Researcher: The target is a DUF4844 domain-containing protein from Hymenobacter: MNGLIHKLEAYKSRDNFPVKEWANRGLMPSDDDIRQGMNLAVSEFADFLIAQISDGTIEPVDLQDKVQEYFDERDNYDFDTEEREYIVDVQCELVQLVGVNCGDLLF

The starting nanobody, numbered sequentially like the target, is: QVQLQESGGGLVQPGGSLRLSCAASGRTDGILAGSWFRQAPGKEREFVAVADRRDDRTFYADSVQGRFTVSRDDAKNTVYLQMNSLKPEDTAVYYCAIRVQVGPISSERYWGQGTQVTVSA

Co-folded model of the target and the binder:
Amino acid sequence: MNGLIHKLEAYKSRDNFPVKEWANRGLMPSDDDIRQGMNLAVSEFADFLIAQISDGTIEPVDLQDKVQEYFDERDNYDFDTEEREYIVDVQCELVQLVGVNCGDLLF
Amino acid sequence: QVQLQESGGGLVQPGGSLRLSCAASGRTDGILAGSWFRQAPGKEREFVAVADRRDDRTFYADSVQGRFTVSRDDAKNTVYLQMNSLKPEDTAVYYCAIRVQVGPISSERYWGQGTQVTVSA
Repeated sequence: MNGLIHKLEAYKSRDNFPVKEWANRGLMPSDDDIRQGMNLAVSEFADFLIAQISDGTIEPVDLQDKVQEYFDERDNYDFDTEEREYIVDVQCELVQLVGVNCGDLLF
Repeated sequence: QVQLQESGGGLVQPGGSLRLSCAASGRTDGILAGSWFRQAPGKEREFVAVADRRDDRTFYADSVQGRFTVSRDDAKNTVYLQMNSLKPEDTAVYYCAIRVQVGPISSERYWGQGTQVTVSA
């Protein structure tokens, strides 16, 4: 077992959308309940990635495809443009940890 | 492309007031927010204030809360910063920024060139 799963699990236990960072993005911070939902979306994605890599047999190209399928099947209609963009920015941090190229993903 | 024109900076005594303006032109459909940042010599650029385009909500840095007011005139695509009770610590180059939606889940931030505010006896 490597430290990769630890890094992914860290995203489940922190605030990924702190008010200070909203301000640094030049945007109005979303309400607390919306930010809670945003953190849940990150946690769900982290759990998805952990499940894919815990088997230890998934090939890098197959992981890229599975990640794309995740995004193809999930919409974020409950979030506005800025919230969706911010969620994706954090999800890109996660995929880079597992060797997926975020630039090749379609959201 | 979006162009931002800032104005209203200058020299003012402590306790004085200034009003900064930031007019946006070009492709301004989809403005999400207008904001102000500042950079004092030897320091990093820091957030000052933001006005959300979609409602009347505003948000301020702690250091300016109660003294500065951000507002907008949507007909002119202009964001303002009213600065009252100015202190020497407010001396900085002030930058306007706007964030514009460019795709379903993407935005771009555009910056002005900056305007100098100097608060000195």

Modeller: Every structure and outcome here comes from computer prediction, with no experiment to confirm it.

Researcher: Is the mutant with I105P and R109E, both in CDR3, a poorer binder than the starting design?

Modeller: Yes, far poorer by prediction, with no reliable bound structure. Originally, Ile105 rests against target Arg84 and Phe107, while Arg109 hydrogen-bonds to the backbone of target Asn24 and Arg25. Proline constrains the loop, and glutamate cannot donate those bonds, so either could be responsible.

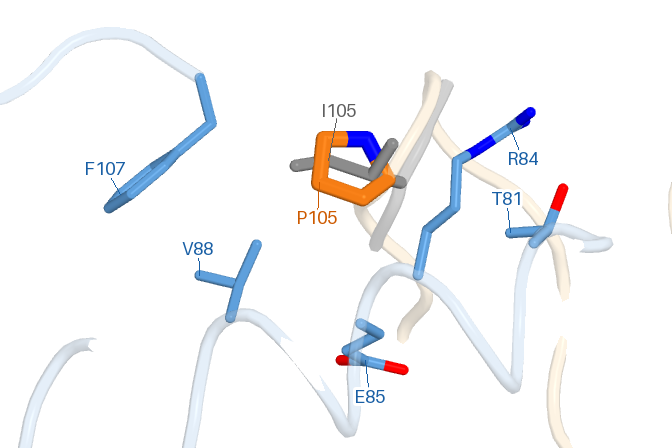
I105P near target Arg84 and Phe107, with the old side chain gray, the new one orange and target residues blue. Only one of the repeated predictions is pictured each time, with dashes for its possible hydrogen bonds; the text follows the consensus of the predictions, so the two can differ.

Researcher: Does P104G, also in CDR3, make binding tighter or looser?

Modeller: Much looser, the model predicts, and the binder's placement becomes uncertain. Pro104 only grazes target Thr81 and Arg84, so lost contacts explain little. Glycine's flexibility may unsettle the loop.

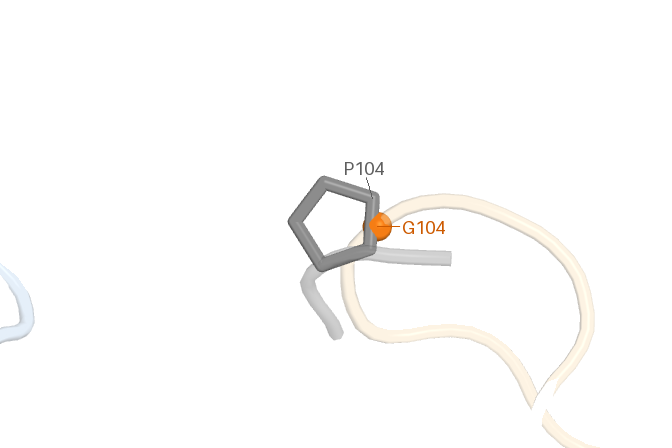
P104G, with no target residue close enough to draw.

Researcher: Is the binder improved by T58L in CDR2 together with I105K?

Modeller: It appears not; predicted binding worsens sharply, leaving no dependable complex. Thr58 hardly reaches target Met28. Lysine at 105 could bring a positive charge beside target Arg84, a plausible penalty, but this mutant cannot separate the two mutations.

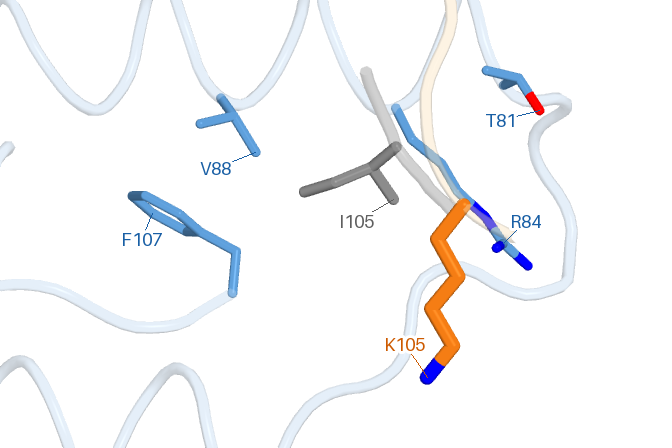
I105K laid onto the earlier design's pose, near target Arg84, Val88 and Phe107.

Researcher: Is the CDR2 mutant with R54D and R57P a stronger binder?

Modeller: No, it is predicted to be far weaker, without a settled binding position. Arg54 forms salt bridges with target Asp80 and Glu82, and Arg57 pairs with target Asp31 while lying against Met28. The mutations remove both positive charges and add a negative one, which probably suits these acidic patches badly.

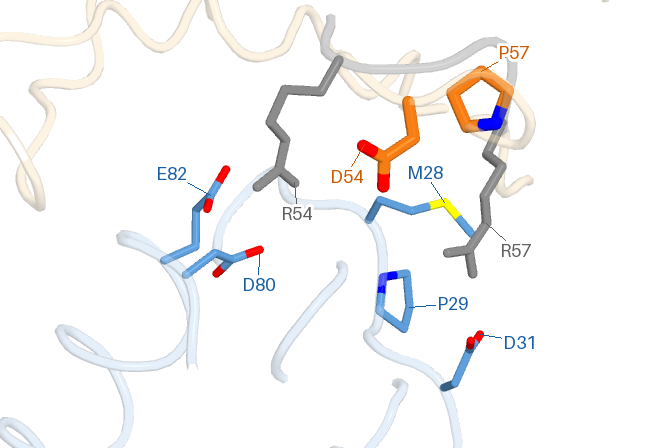
R54D and R57P laid onto the earlier design's pose, near target Met28, Asp31, Asp80 and Glu82.

Researcher: Does T58L alone give a poorer binder?

Modeller: No, an equivalent one by prediction. Leucine, like threonine, just brushes target Met28. Nearby, Asp52 and Arg54 gain hydrogen bonds to that residue's backbone, while Arg54 loses target Glu82. This points to I105K as the likelier problem in the earlier pair. The starting sequence remains the working design.

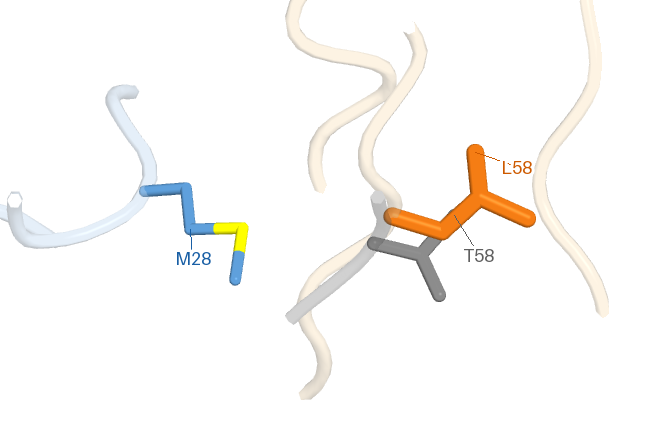
T58L beside target Met28.

Researcher: Does S107T in CDR3 bind more tightly or more loosely?

Modeller: More tightly, as modelled. Ser107 hydrogen-bonds to target Glu85 through both its backbone and its side chain. Threonine keeps those bonds and also presses against target Glu82 and Glu85, so its extra methyl group seems to add contact while preserving the hydroxyl. S107T enters the working design.

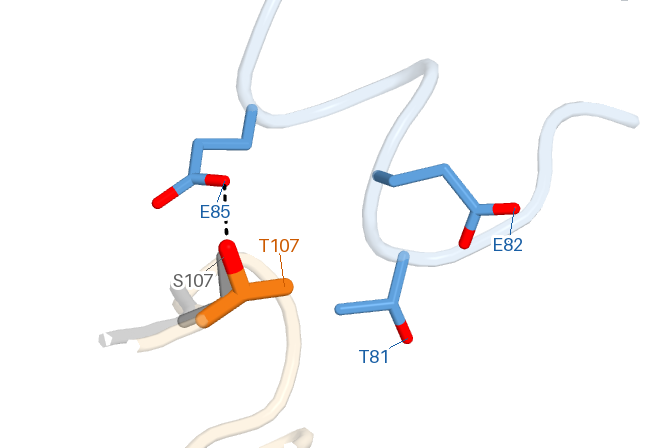
S107T near target Thr81, Glu82 and Glu85.

Researcher: Is that design improved by D52T in CDR2 with I105L?

Modeller: It appears not; predicted binding falls steeply, and no trustworthy complex emerges. Asp52 had lain against target Met28, and Ile105 against target Arg84 and Phe107. Both mutations shift a side chain's branch point, which might spoil the fit, but neither can be singled out.

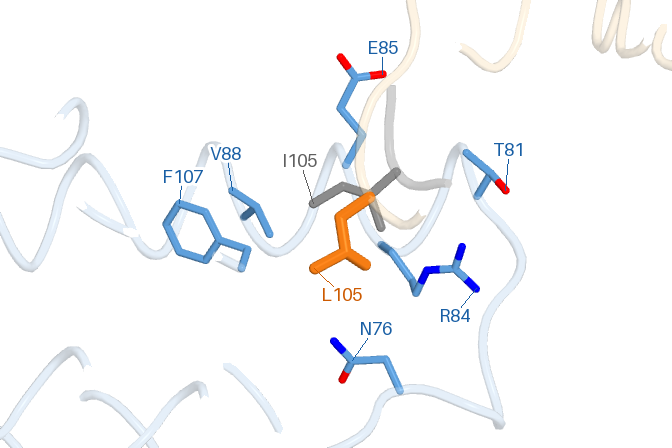
I105L near target Arg84, Val88 and Phe107.

Researcher: Is the T107Y mutant a stronger binder?

Modeller: No, far weaker by prediction, with no clear docking position. Thr107 sits against target Glu82 and Glu85. Tyrosine also has a hydroxyl, but carries it beyond a large ring, probably too far out to keep the Glu85 bond and with too much bulk for the site.

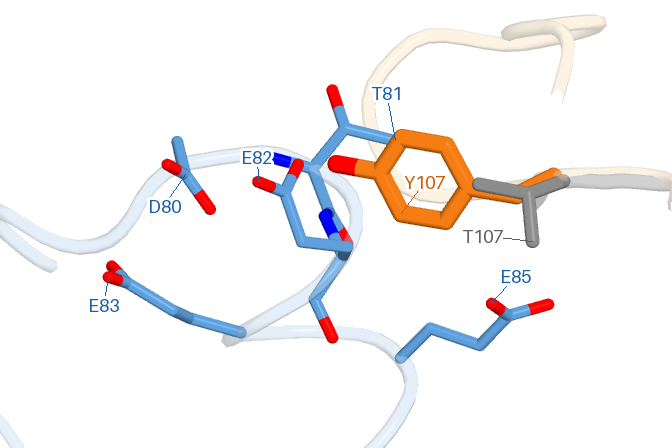
T107Y laid onto the earlier design's pose, near target Thr81, Glu82 and Glu85.

Researcher: Is the mutant with D52Q and P104Y poorer than the working design?

Modeller: No, it is predicted to be better. Gln52 keeps aspartate's contact with target Met28 and adds a hydrogen bond to its backbone. Pro104 had a backbone hydrogen bond to target Thr81; Tyr104 makes one to target Arg84 instead and lies against that residue. Elsewhere, Arg99 gains a salt bridge with target Glu85, while Arg54 loses its bridge with Glu82. The credit cannot be divided, and both mutations join the working design.

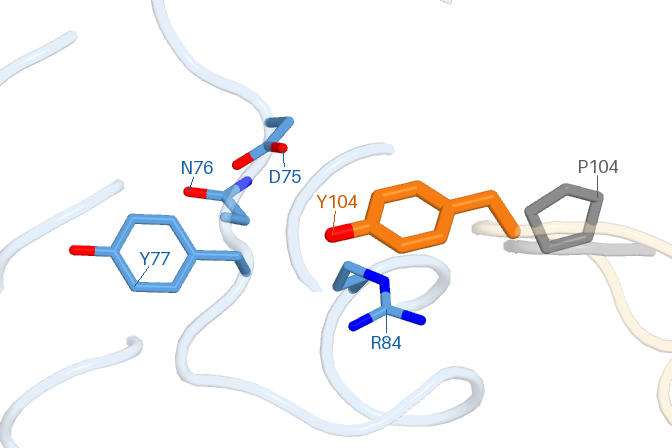
P104Y near target Asp75, Asn76, Tyr77 and Arg84.

Researcher: Do Y104I and R109T together tighten or loosen binding?

Modeller: They loosen it, according to the prediction. Ile104 gives up the contacts with target Arg84 and scarcely reaches Thr81. Thr109 makes no lasting contact, presumably being too short to replace arginine's bonds to the backbone of target Asn24 and Arg25. Either loss could matter.

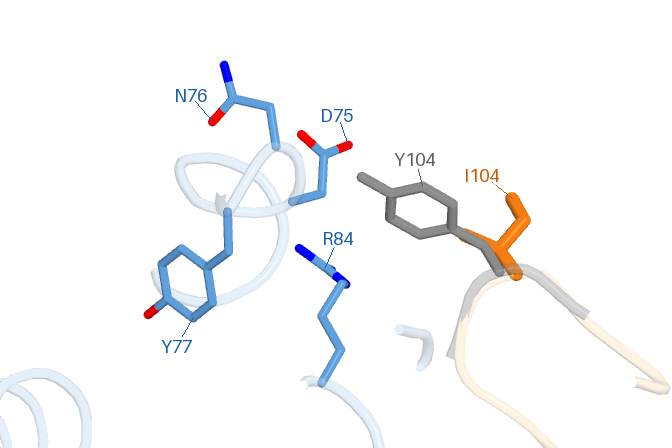
Y104I near target Asp75, Asn76, Tyr77 and Arg84.

Researcher: Is the binder improved by Y104F?

Modeller: It appears not; predicted binding hardly changes. Phe104 retains both the packing and the backbone hydrogen bond with target Arg84, and also touches target Tyr77. That suggests the ring matters more than the hydroxyl. Tyr104 stays.

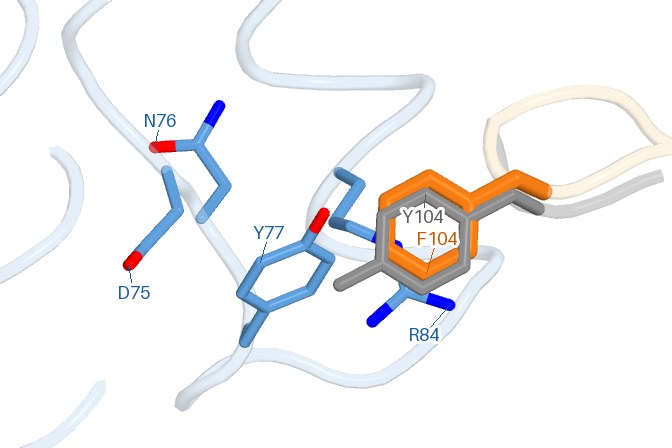
Y104F near target Asp75, Asn76, Tyr77 and Arg84.

Researcher: Does R99F in CDR3 make a stronger binder?

Modeller: No, a far weaker one by prediction. Arg99 hydrogen-bonds to the backbone of target Arg25 and pairs with target Glu85. Phenylalanine lies against target Arg25, Gly26 and Leu27 but can make neither polar interaction, and its packing apparently cannot compensate.

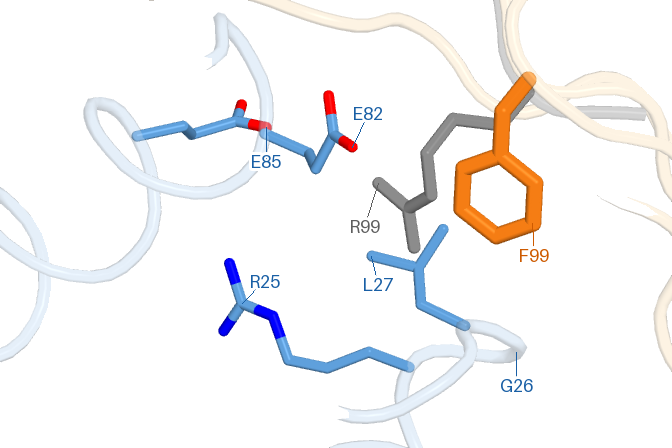
R99F near target Arg25, Gly26, Leu27 and Glu85.

Researcher: Is the I105M mutant a poorer binder?

Modeller: No, it is modelled as equivalent. Ile105 now touches target Arg84, Val88 and Phe107, whereas methionine keeps only Arg84. The contacts do not explain why this costs so little, though a flexible, uncharged chain may be easy to accommodate. Ile105 stays.

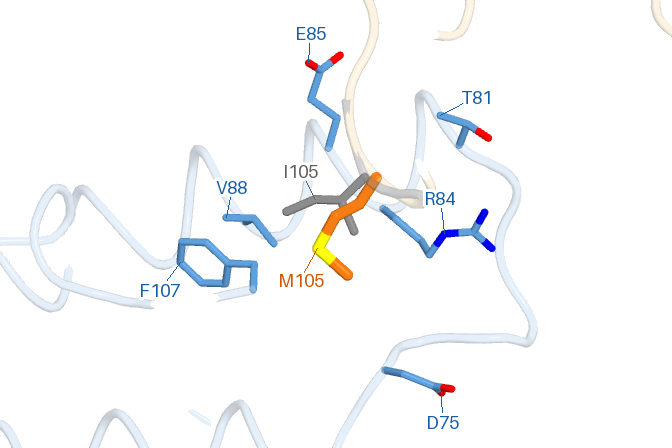
I105M near target Arg84, Val88 and Phe107.

Researcher: Does V50M in CDR2 bind more tightly or more loosely?

Modeller: Much more loosely by prediction, and the model cannot place the binder with confidence. Val50 nestles against target Gly26, Leu27 and Met28. Methionine is also hydrophobic but longer, so the likely difficulty is a lack of room against this loop.

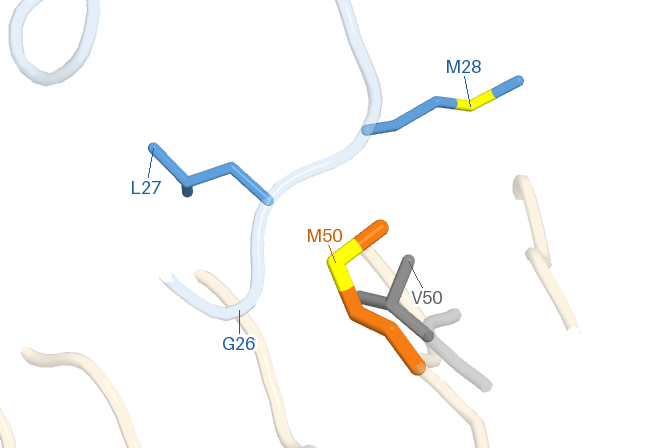
V50M near target Gly26, Leu27 and Met28.

Researcher: Does T107V improve the binder?

Modeller: It appears not; predicted binding worsens. Valine has nearly threonine's shape and still touches target Glu85, but both hydrogen bonds to it disappear. Arg57 also loses its salt bridge with target Asp31. Together with serine and tyrosine, this suggests that position 107 needs a hydroxyl on a short side chain.

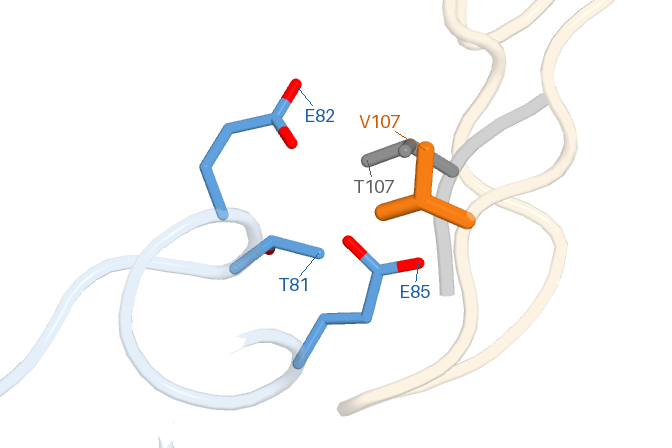
T107V near target Thr81, Glu82 and Glu85.

Researcher: Is the mutant with Q101D in CDR3 a stronger binder?

Modeller: No, it is expected to bind about as well. Aspartate, like glutamine, touches target Thr81 and hydrogen-bonds to it, so either polar side chain seems adequate. Tyr104 gains a bond to the backbone of target Asn76, with no clear benefit. The working design keeps Gln101.

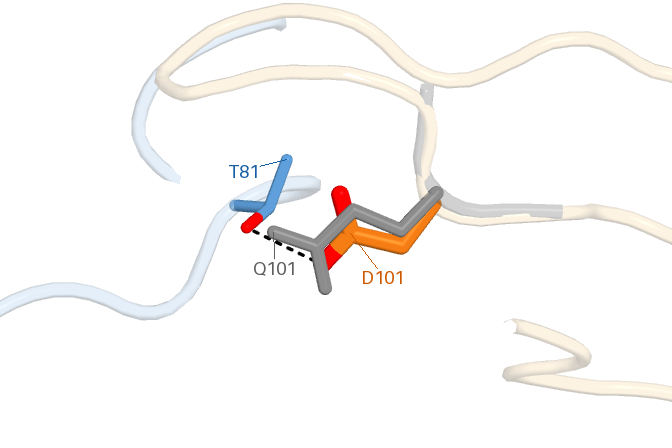
Q101D beside target Thr81.

Researcher: Does F59W in CDR2 give a poorer binder?

Modeller: No, a better one by prediction. In the working design, Phe59 covers target Met28 and Pro29. Tryptophan keeps these and reaches target Val19, Ala23 and Leu27 too. Covering more of this hydrophobic patch probably explains the gain, even though Gln52 stops packing against Met28. F59W is carried forward.

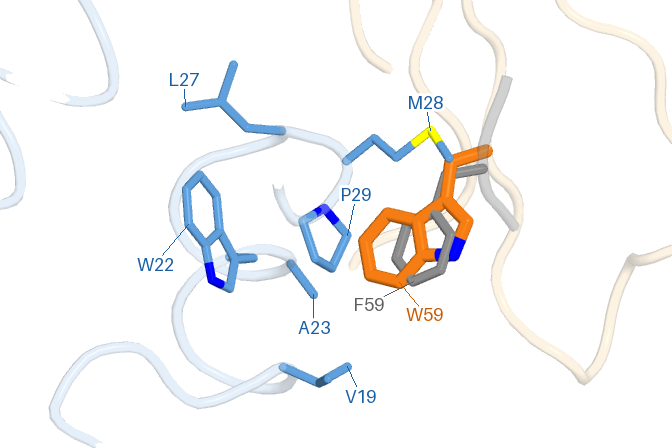
F59W near target Val19, Ala23, Leu27, Met28 and Pro29.

Researcher: Does W59M then tighten or loosen binding?

Modeller: The prediction is looser binding. Methionine holds on to target Ala23, Met28 and Pro29 but loses Val19 and Leu27. Arg54 regains its salt bridge with target Glu82, which does not make up the difference. The patch seems to favor a broad ring over a slender chain, so Trp59 stays.

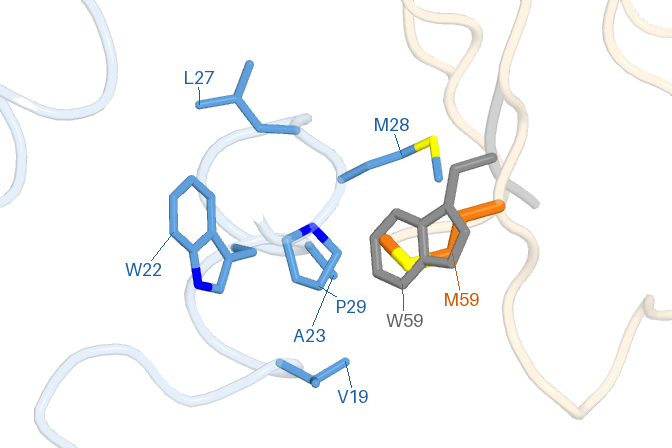
W59M near target Val19, Ala23, Leu27, Met28 and Pro29.

Researcher: With Trp59 in place, is the binder improved by Y104F?

Modeller: It appears not; predicted binding is about the same. Here Tyr104 touches target Asp75 and hydrogen-bonds to its backbone. Phenylalanine trades those contacts for one with target Tyr77, keeping the interactions with Arg84. Again the hydroxyl looks dispensable, and the working design is unchanged.

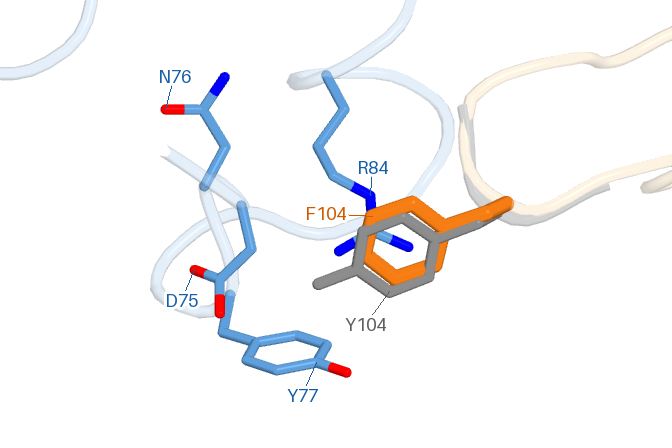
Y104F near target Asp75, Asn76, Tyr77 and Arg84.

Researcher: Which design is best overall?

Modeller: The one carrying D52Q, F59W, P104Y and S107T. It is predicted to bind far better than the starting design, with a confidently modelled interface. Its sequence is: QVQLQESGGGLVQPGGSLRLSCAASGRTDGILAGSWFRQAPGKEREFVAVAQRRDDRTWYADSVQGRFTVSRDDAKNTVYLQMNSLKPEDTAVYYCAIRVQVGYISTERYWGQGTQVTVSA

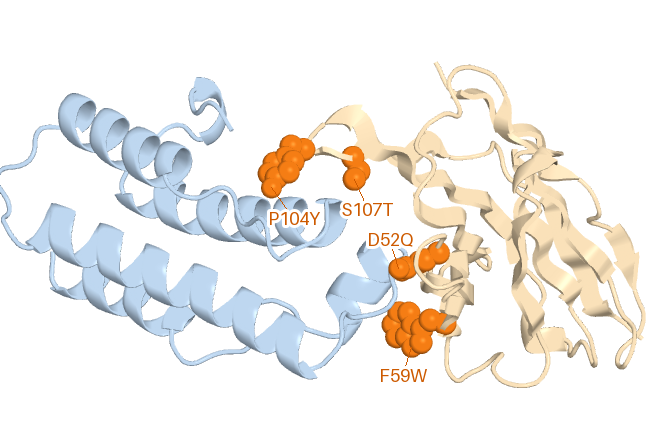
The whole final complex, with the target pale blue, the binder pale orange and side chains that differ from the start as orange spheres.

Researcher: What does this target want from a binder?

Modeller: Around target residues 19 to 29, the predictions favor closely fitted hydrophobic packing: a broad tryptophan at binder position 59 and a compact valine at 50, alongside framework Phe37 and Phe47. Around target Arg84 and Glu85, they favor a small hydroxyl-bearing residue at 107, preferably threonine, and isoleucine or methionine at 105. Either aromatic ring tested at 104 serves, although the gain there comes jointly with Gln52, which bonds to the backbone of target Met28.

They also favor keeping the binder's arginines. Arg99 links target Glu85 with the backbone of target Arg25, and has the clearest support. Arg54 and Arg57 meet acidic target residues, and Arg109 bonds to the target's backbone, but the evidence for these three comes from paired mutations. Positions 58 and 101 tolerate the substitutions tried.

The changes to avoid, by these predictions, are extra bulk at 50 or 107, losing the hydroxyl at 107, glycine at 104, trading Arg99's polar bonds for hydrophobic contact and, less certainly, a positive charge at 105 beside target Arg84.